A nanobody interface with a Bacillus cytoplasmic protein

The target, a cytoplasmic protein from Bacillus: MKYDYKITKYEDVDSLKIELPKEIEIVATFLEDDIQGIPIKWWLQQIDEVLNNIKEYNEFQGNLCAVQVKKEENLLVDLYSNHDPNICKIETTELRDLIEIWGQVQKNV

The starting nanobody (VHH): QLQLVESGGGLVQAGGSMRLSCAASRNIINYLMGWHRQAPGKQRELVAKIFDRFTNYADSVKGRFTISRDNTKNTVYLQMNSLKVEDTAVYYCAAQHVDTGDTYWGQGTQVTVSS

The target site comprised strands bearing nonpolar Ala66, Leu75, Val77 and Ile87, polar Gln61 and Gln68, and charged Glu59 and Lys89, together with a loop from Leu79 to Asn86. Residues are numbered sequentially along each chain, not by an antibody scheme. All structures and outcomes were predicted rather than measured, and real binding may differ. Each variant was made from the best design so far, called the reference.

1. L32K+V98W replaced two nonpolar binder residues: Leu32 in CDR1, which lay against target Val77 and Ile87, and Val98 in CDR3, which met Leu75 and Ile87. The variant scored far below the reference and could not be placed reliably on the target. A charge or a bulky ring may have suited this nonpolar patch poorly.

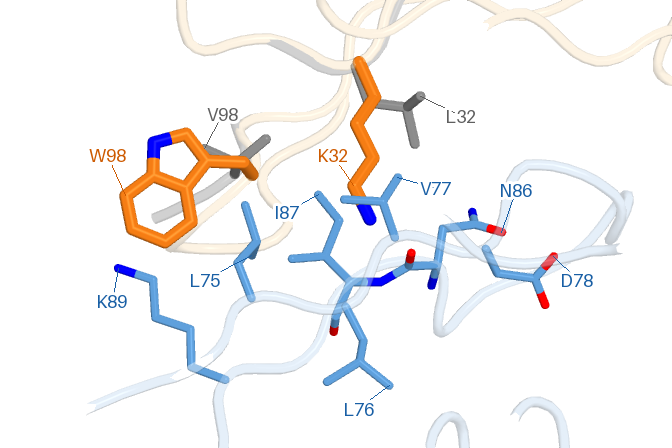
L32K+V98W laid onto the earlier design's pose near target Leu75, Val77 and Ile87, with old side chains gray, new ones orange and target residues blue. Each close-up shows one of several predicted models, with close polar atoms joined by dashes; the text goes by what most predictions agree on, which may be fewer bonds.

2. N30D+T55S changed Asn30 in CDR1, which had no steady target contact, and Thr55 in CDR2, whose backbone hydrogen-bonded to target Gln61. The pair ranked higher and became the reference. Asp30 remained free and Ser55 kept the bond, while binder Leu32 lost its contact with target Ile87 and binder Asp52 its bond to Gln68. These contacts did not explain the gain.

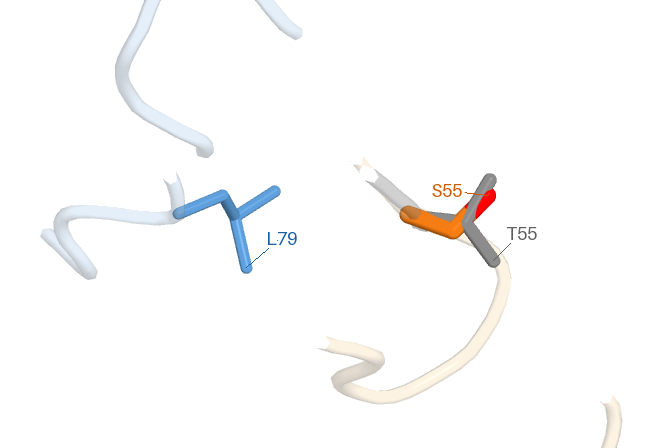
T55S beside target Leu79.

3. N56S+D99K shortened Asn56 in CDR2, which rested on target Leu79, and reversed the charge of Asp99 in CDR3, the salt-bridge partner of target Lys89. The predicted effect was strongly negative, with no dependable binding geometry. Repulsion between the lysines was a plausible cause, although the shorter residue at 56 may have contributed.

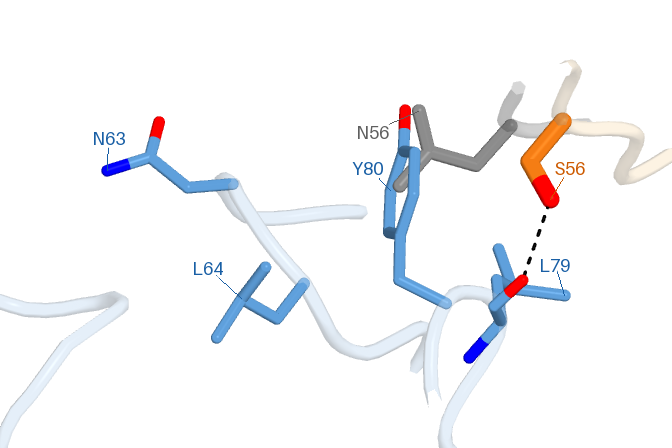
N56S near target Leu79 and Tyr80.

4. K49T+H97M altered CDR2 and CDR3. Binder Lys49 had lain along target Leu79 and hydrogen-bonded to Asn86 and the backbone of Asp78 and Ser81; binder His97 only grazed Ile87. This variant greatly underperformed in silico, and its placement was uncertain. Threonine probably could not reach the lysine's partners, though the two edits were not separated.

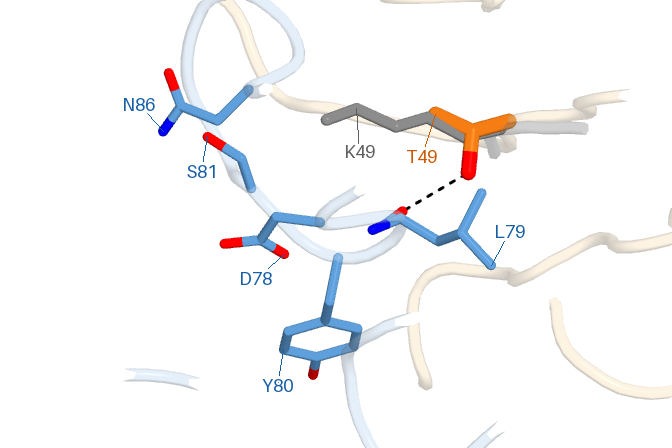
K49T with target Asp78, Leu79, Ser81 and Asn86.

5. S55T restored threonine where binder Ser55 made a backbone hydrogen bond to target Gln61. It ranked lower. That bond persisted and binder Asp52 regained its bond to target Gln68, so the contacts offered no clear reason. The single edit did show that serine was preferred to threonine with Asp30 present.

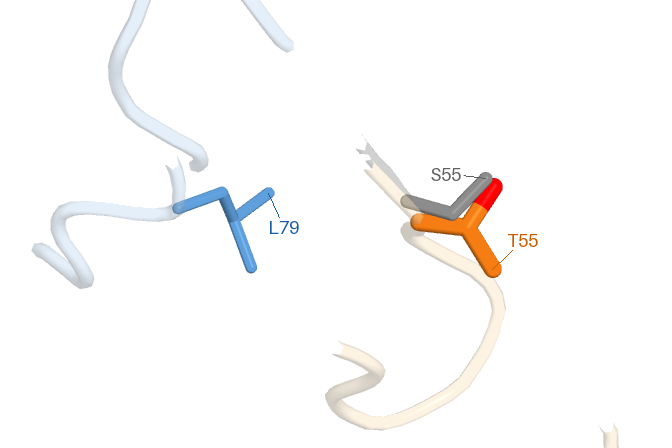
S55T beside target Leu79.

6. L32V+D99L trimmed binder Leu32, which touched target Val77, and removed the acid paired with target Lys89. The result fell far below the reference, and no credible complex emerged. Leucine cannot form a salt bridge, and valine may have been too short to meet the strand; either could account for the drop.

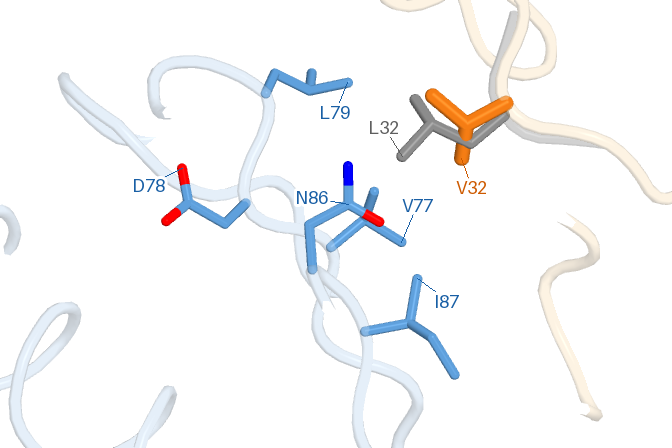
L32V near target Val77 and Ile87.

7. D52Y+F54L edited two CDR2 residues: Asp52, close to the like charge of target Glu59, and Phe54, which covered target Glu59, Phe60, Gln61 and Ala66. The combination was predicted to be severely damaging and left the binding mode unresolved. Any relief of repulsion was perhaps outweighed by tyrosine's bulk or by losing the flat ring at 54.

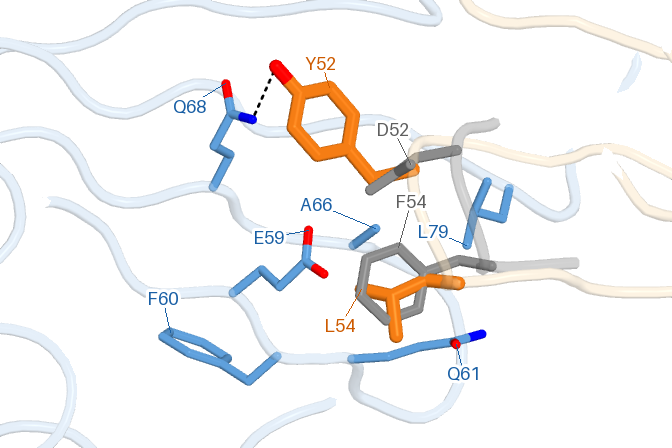
D52Y+F54L with target Glu59, Phe60, Gln61 and Ala66.

8. N56R put a long, charged side chain in place of binder Asn56, which sat against target Leu79. This edit alone ranked far lower. No trustworthy pose was obtained, but the result suggested that this spot beside the target loop could not accommodate arginine's size or charge.

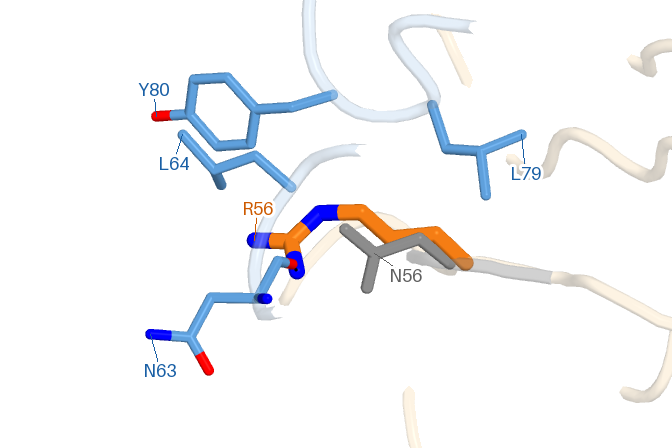
N56R near target Asn63, Leu64, Leu79 and Tyr80.

9. S55Y introduced a ring at binder Ser55, whose backbone bonded to target Gln61. It was predicted to be tolerated, ranking about level with the reference, which kept serine. The backbone bond remained, and binder Asp52 again bonded to target Gln68. Since tyrosine fitted, threonine's disadvantage may have reflected its branching near the backbone rather than its size.

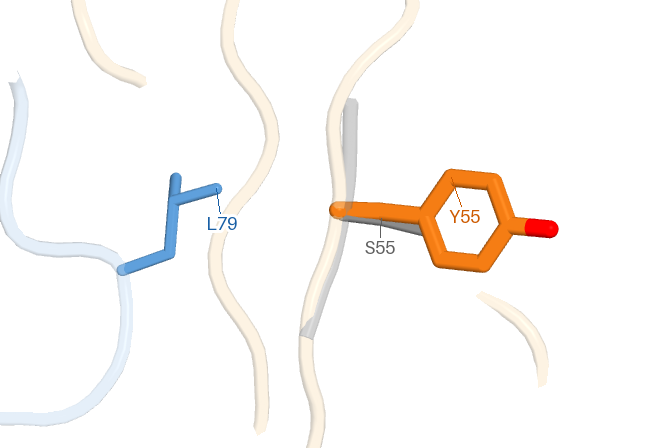
S55Y beside target Leu79.

10. F51M+R53N changed CDR2 residues Phe51, seated on target Gln68, Leu75 and Val77, and Arg53, which lay against target Glu59 in a salt bridge. The variant underperformed in silico. Met51 only brushed Leu75 and Val77, and Asn53 had no lasting contact. Gains elsewhere (binder Leu32, Asp52 and Asp59 with target Ile87, Gln68 and Tyr80, respectively) and an eased repulsion at Asp52 apparently did not repay the lost packing and ion pair.

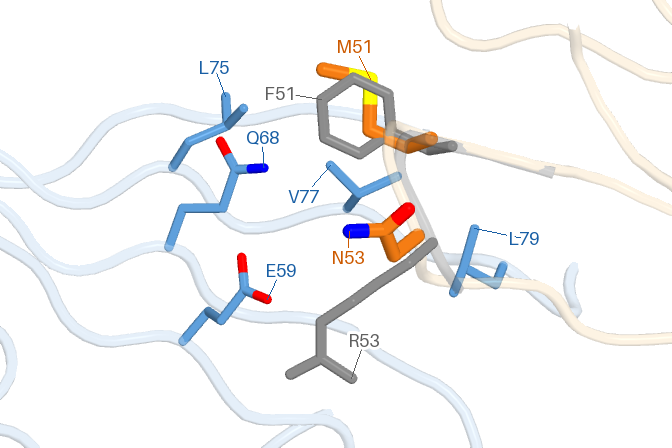
F51M+R53N with target Glu59, Gln68, Leu75 and Val77.

11. N56V+D99Y replaced the binder's amide against target Leu79 and its acid opposite target Lys89. The predicted effect was sharply negative, and the nanobody found no well-defined position. As in variants 3 and 6, a lost salt bridge was a likely factor, but a second edit again clouded the cause.

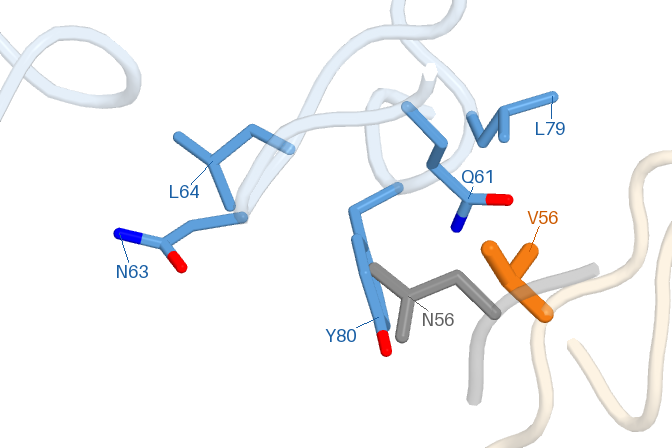
N56V near target Gln61, Leu79 and Tyr80.

12. F54Y+V98K added a hydroxyl to binder Phe54, which spanned target Glu59 to Gln61 and Ala66, and put a charge in place of binder Val98, which touched target Leu75 and Ile87. The variant ranked far lower, without a reliable pose. Lysine on a nonpolar surface may have been costly, as may fitting the extra hydroxyl.

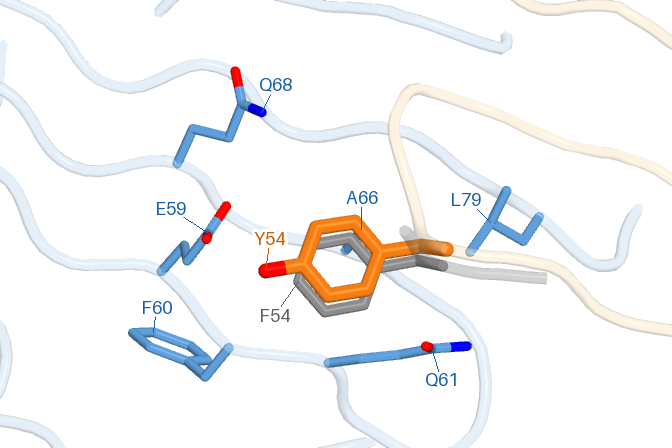
F54Y with target Glu59, Phe60, Gln61 and Ala66.

13. D52S removed the binder carboxylate lying close to target Glu59. It outperformed the reference in silico and was carried forward. Ser52 hydrogen-bonded to Glu59, so a small neutral donor appeared to have turned a repulsion into an attraction.

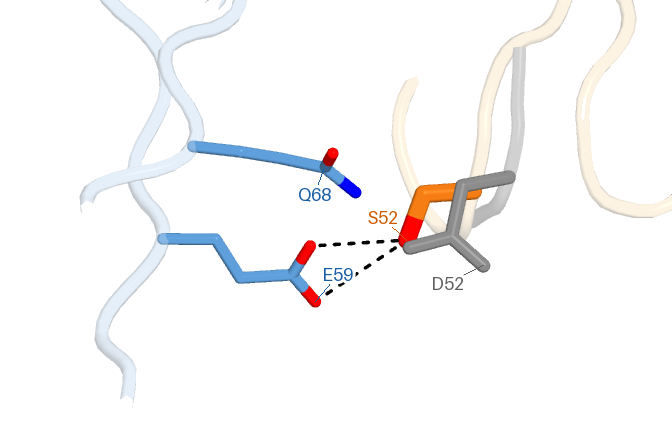
D52S near target Glu59 and Gln68.

14. K49S shortened binder Lys49, which engaged target Asp78, Leu79, Ser81 and Asn86. The edit was predicted to be highly damaging. Ser49 bonded only to the backbone of Leu79; binder Asn56 gained contact with target Tyr80, while binder Ser55 lost its bond to Gln61. A short hydroxyl side chain seemed unable to replace the lysine's network.

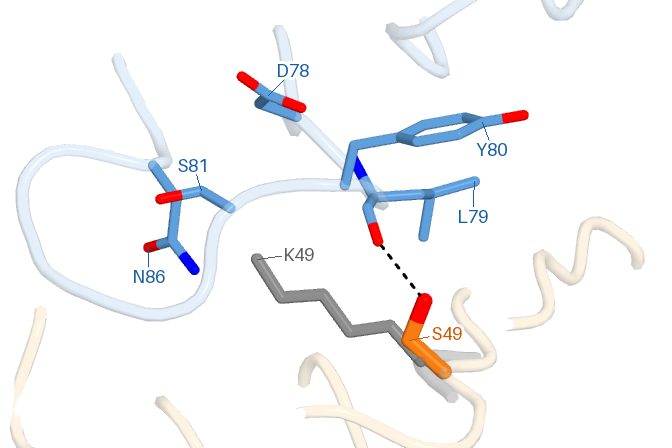
K49S with target Asp78, Leu79, Ser81 and Asn86.

15. Y57S+G101L changed Tyr57 in CDR2 and Gly101 in CDR3, neither in steady contact with the target. The variant scored above the reference and replaced it. Ser57 stayed free, while Leu101 and binder Leu32 both met target Ile87. Binder Asn56 gained a hydrogen bond to the Leu79 backbone, and framework Asp59 one to target Tyr80; binder Ser55 lost its bond to Gln61, and binder Gln96 those to Asp84 and Asn86. Better burial of Ile87 was a plausible benefit, though neither edit was tested alone.

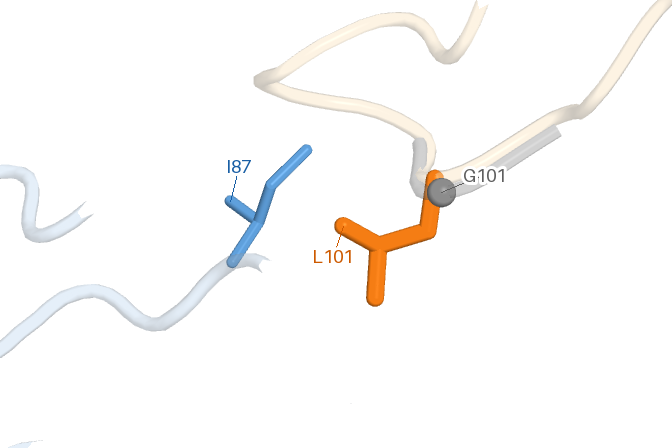
G101L beside target Ile87.

16. K49N substituted an amide for the binder lysine that lay on target Leu79 and bonded to Asp78, Ser81 and Asn86. It ranked far lower. Asn49 touched Leu79 and bonded to its backbone but made none of the original hydrogen bonds. Like serine and threonine, it probably lacked the necessary reach and positive charge.

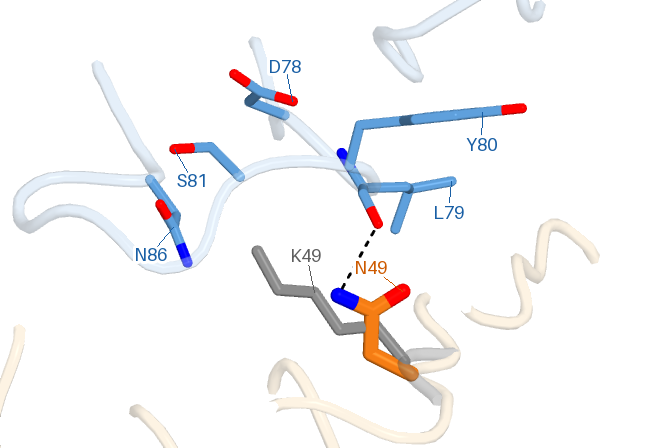
K49N with target Asp78, Leu79, Ser81 and Asn86.

17. F51Y+R53T added a hydroxyl to binder Phe51, which contacted target Gln68, Leu75 and Val77, and removed the arginine paired with target Glu59. The predicted effect was negative. Tyr51 retained Leu75 and Val77 but not Gln68, and Thr53 made no stable contact. The missing salt bridge, shared with variant 10, was a likely contributor, although position 51 changed both times.

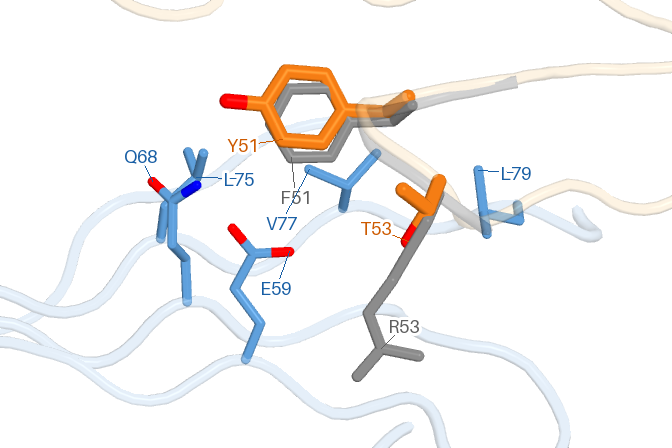
F51Y+R53T with target Glu59, Gln68, Leu75 and Val77.

The best design overall was variant 15, carrying N30D+D52S+T55S+Y57S+G101L. It ranked far above the start, and its interface was predicted with confidence.

Its sequence: QLQLVESGGGLVQAGGSMRLSCAASRNIIDYLMGWHRQAPGKQRELVAKIFSRFSNSADSVKGRFTISRDNTKNTVYLQMNSLKVEDTAVYYCAAQHVDTLDTYWGQGTQVTVSS

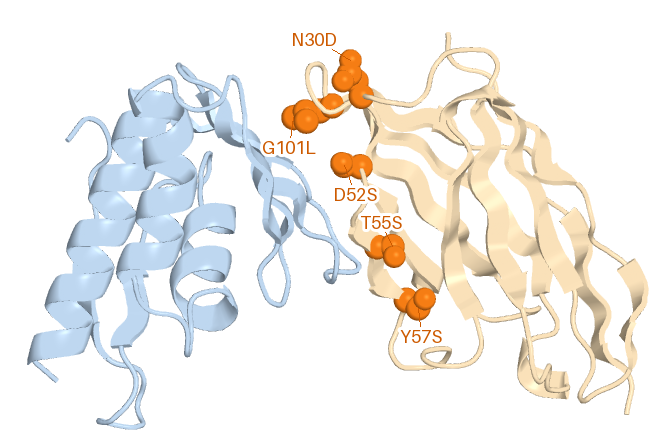
The final complex, with the target pale blue, the binder pale orange and side chains that differ from the start shown as orange spheres.

The predictions favored a binder that reached the target loop with a long, positively charged donor, Lys49, and kept the compact Asn56 against target Leu79. Near target Glu59 they preferred a small neutral donor, Ser52, to an acid. At binder position 55, serine or tyrosine fared better than threonine. Single edits supported each of these preferences.

Paired edits supported the rest less directly: nonpolar Leu32, Val98 and Leu101 over the target's Leu75, Val77 and Ile87 patch, aromatic Phe51 and Phe54 on the strands, and Arg53 and Asp99 opposite target Glu59 and Lys89, respectively. The predictions argued against shortening Lys49, placing arginine at 56, bringing charge onto the nonpolar patch or giving up either salt bridge.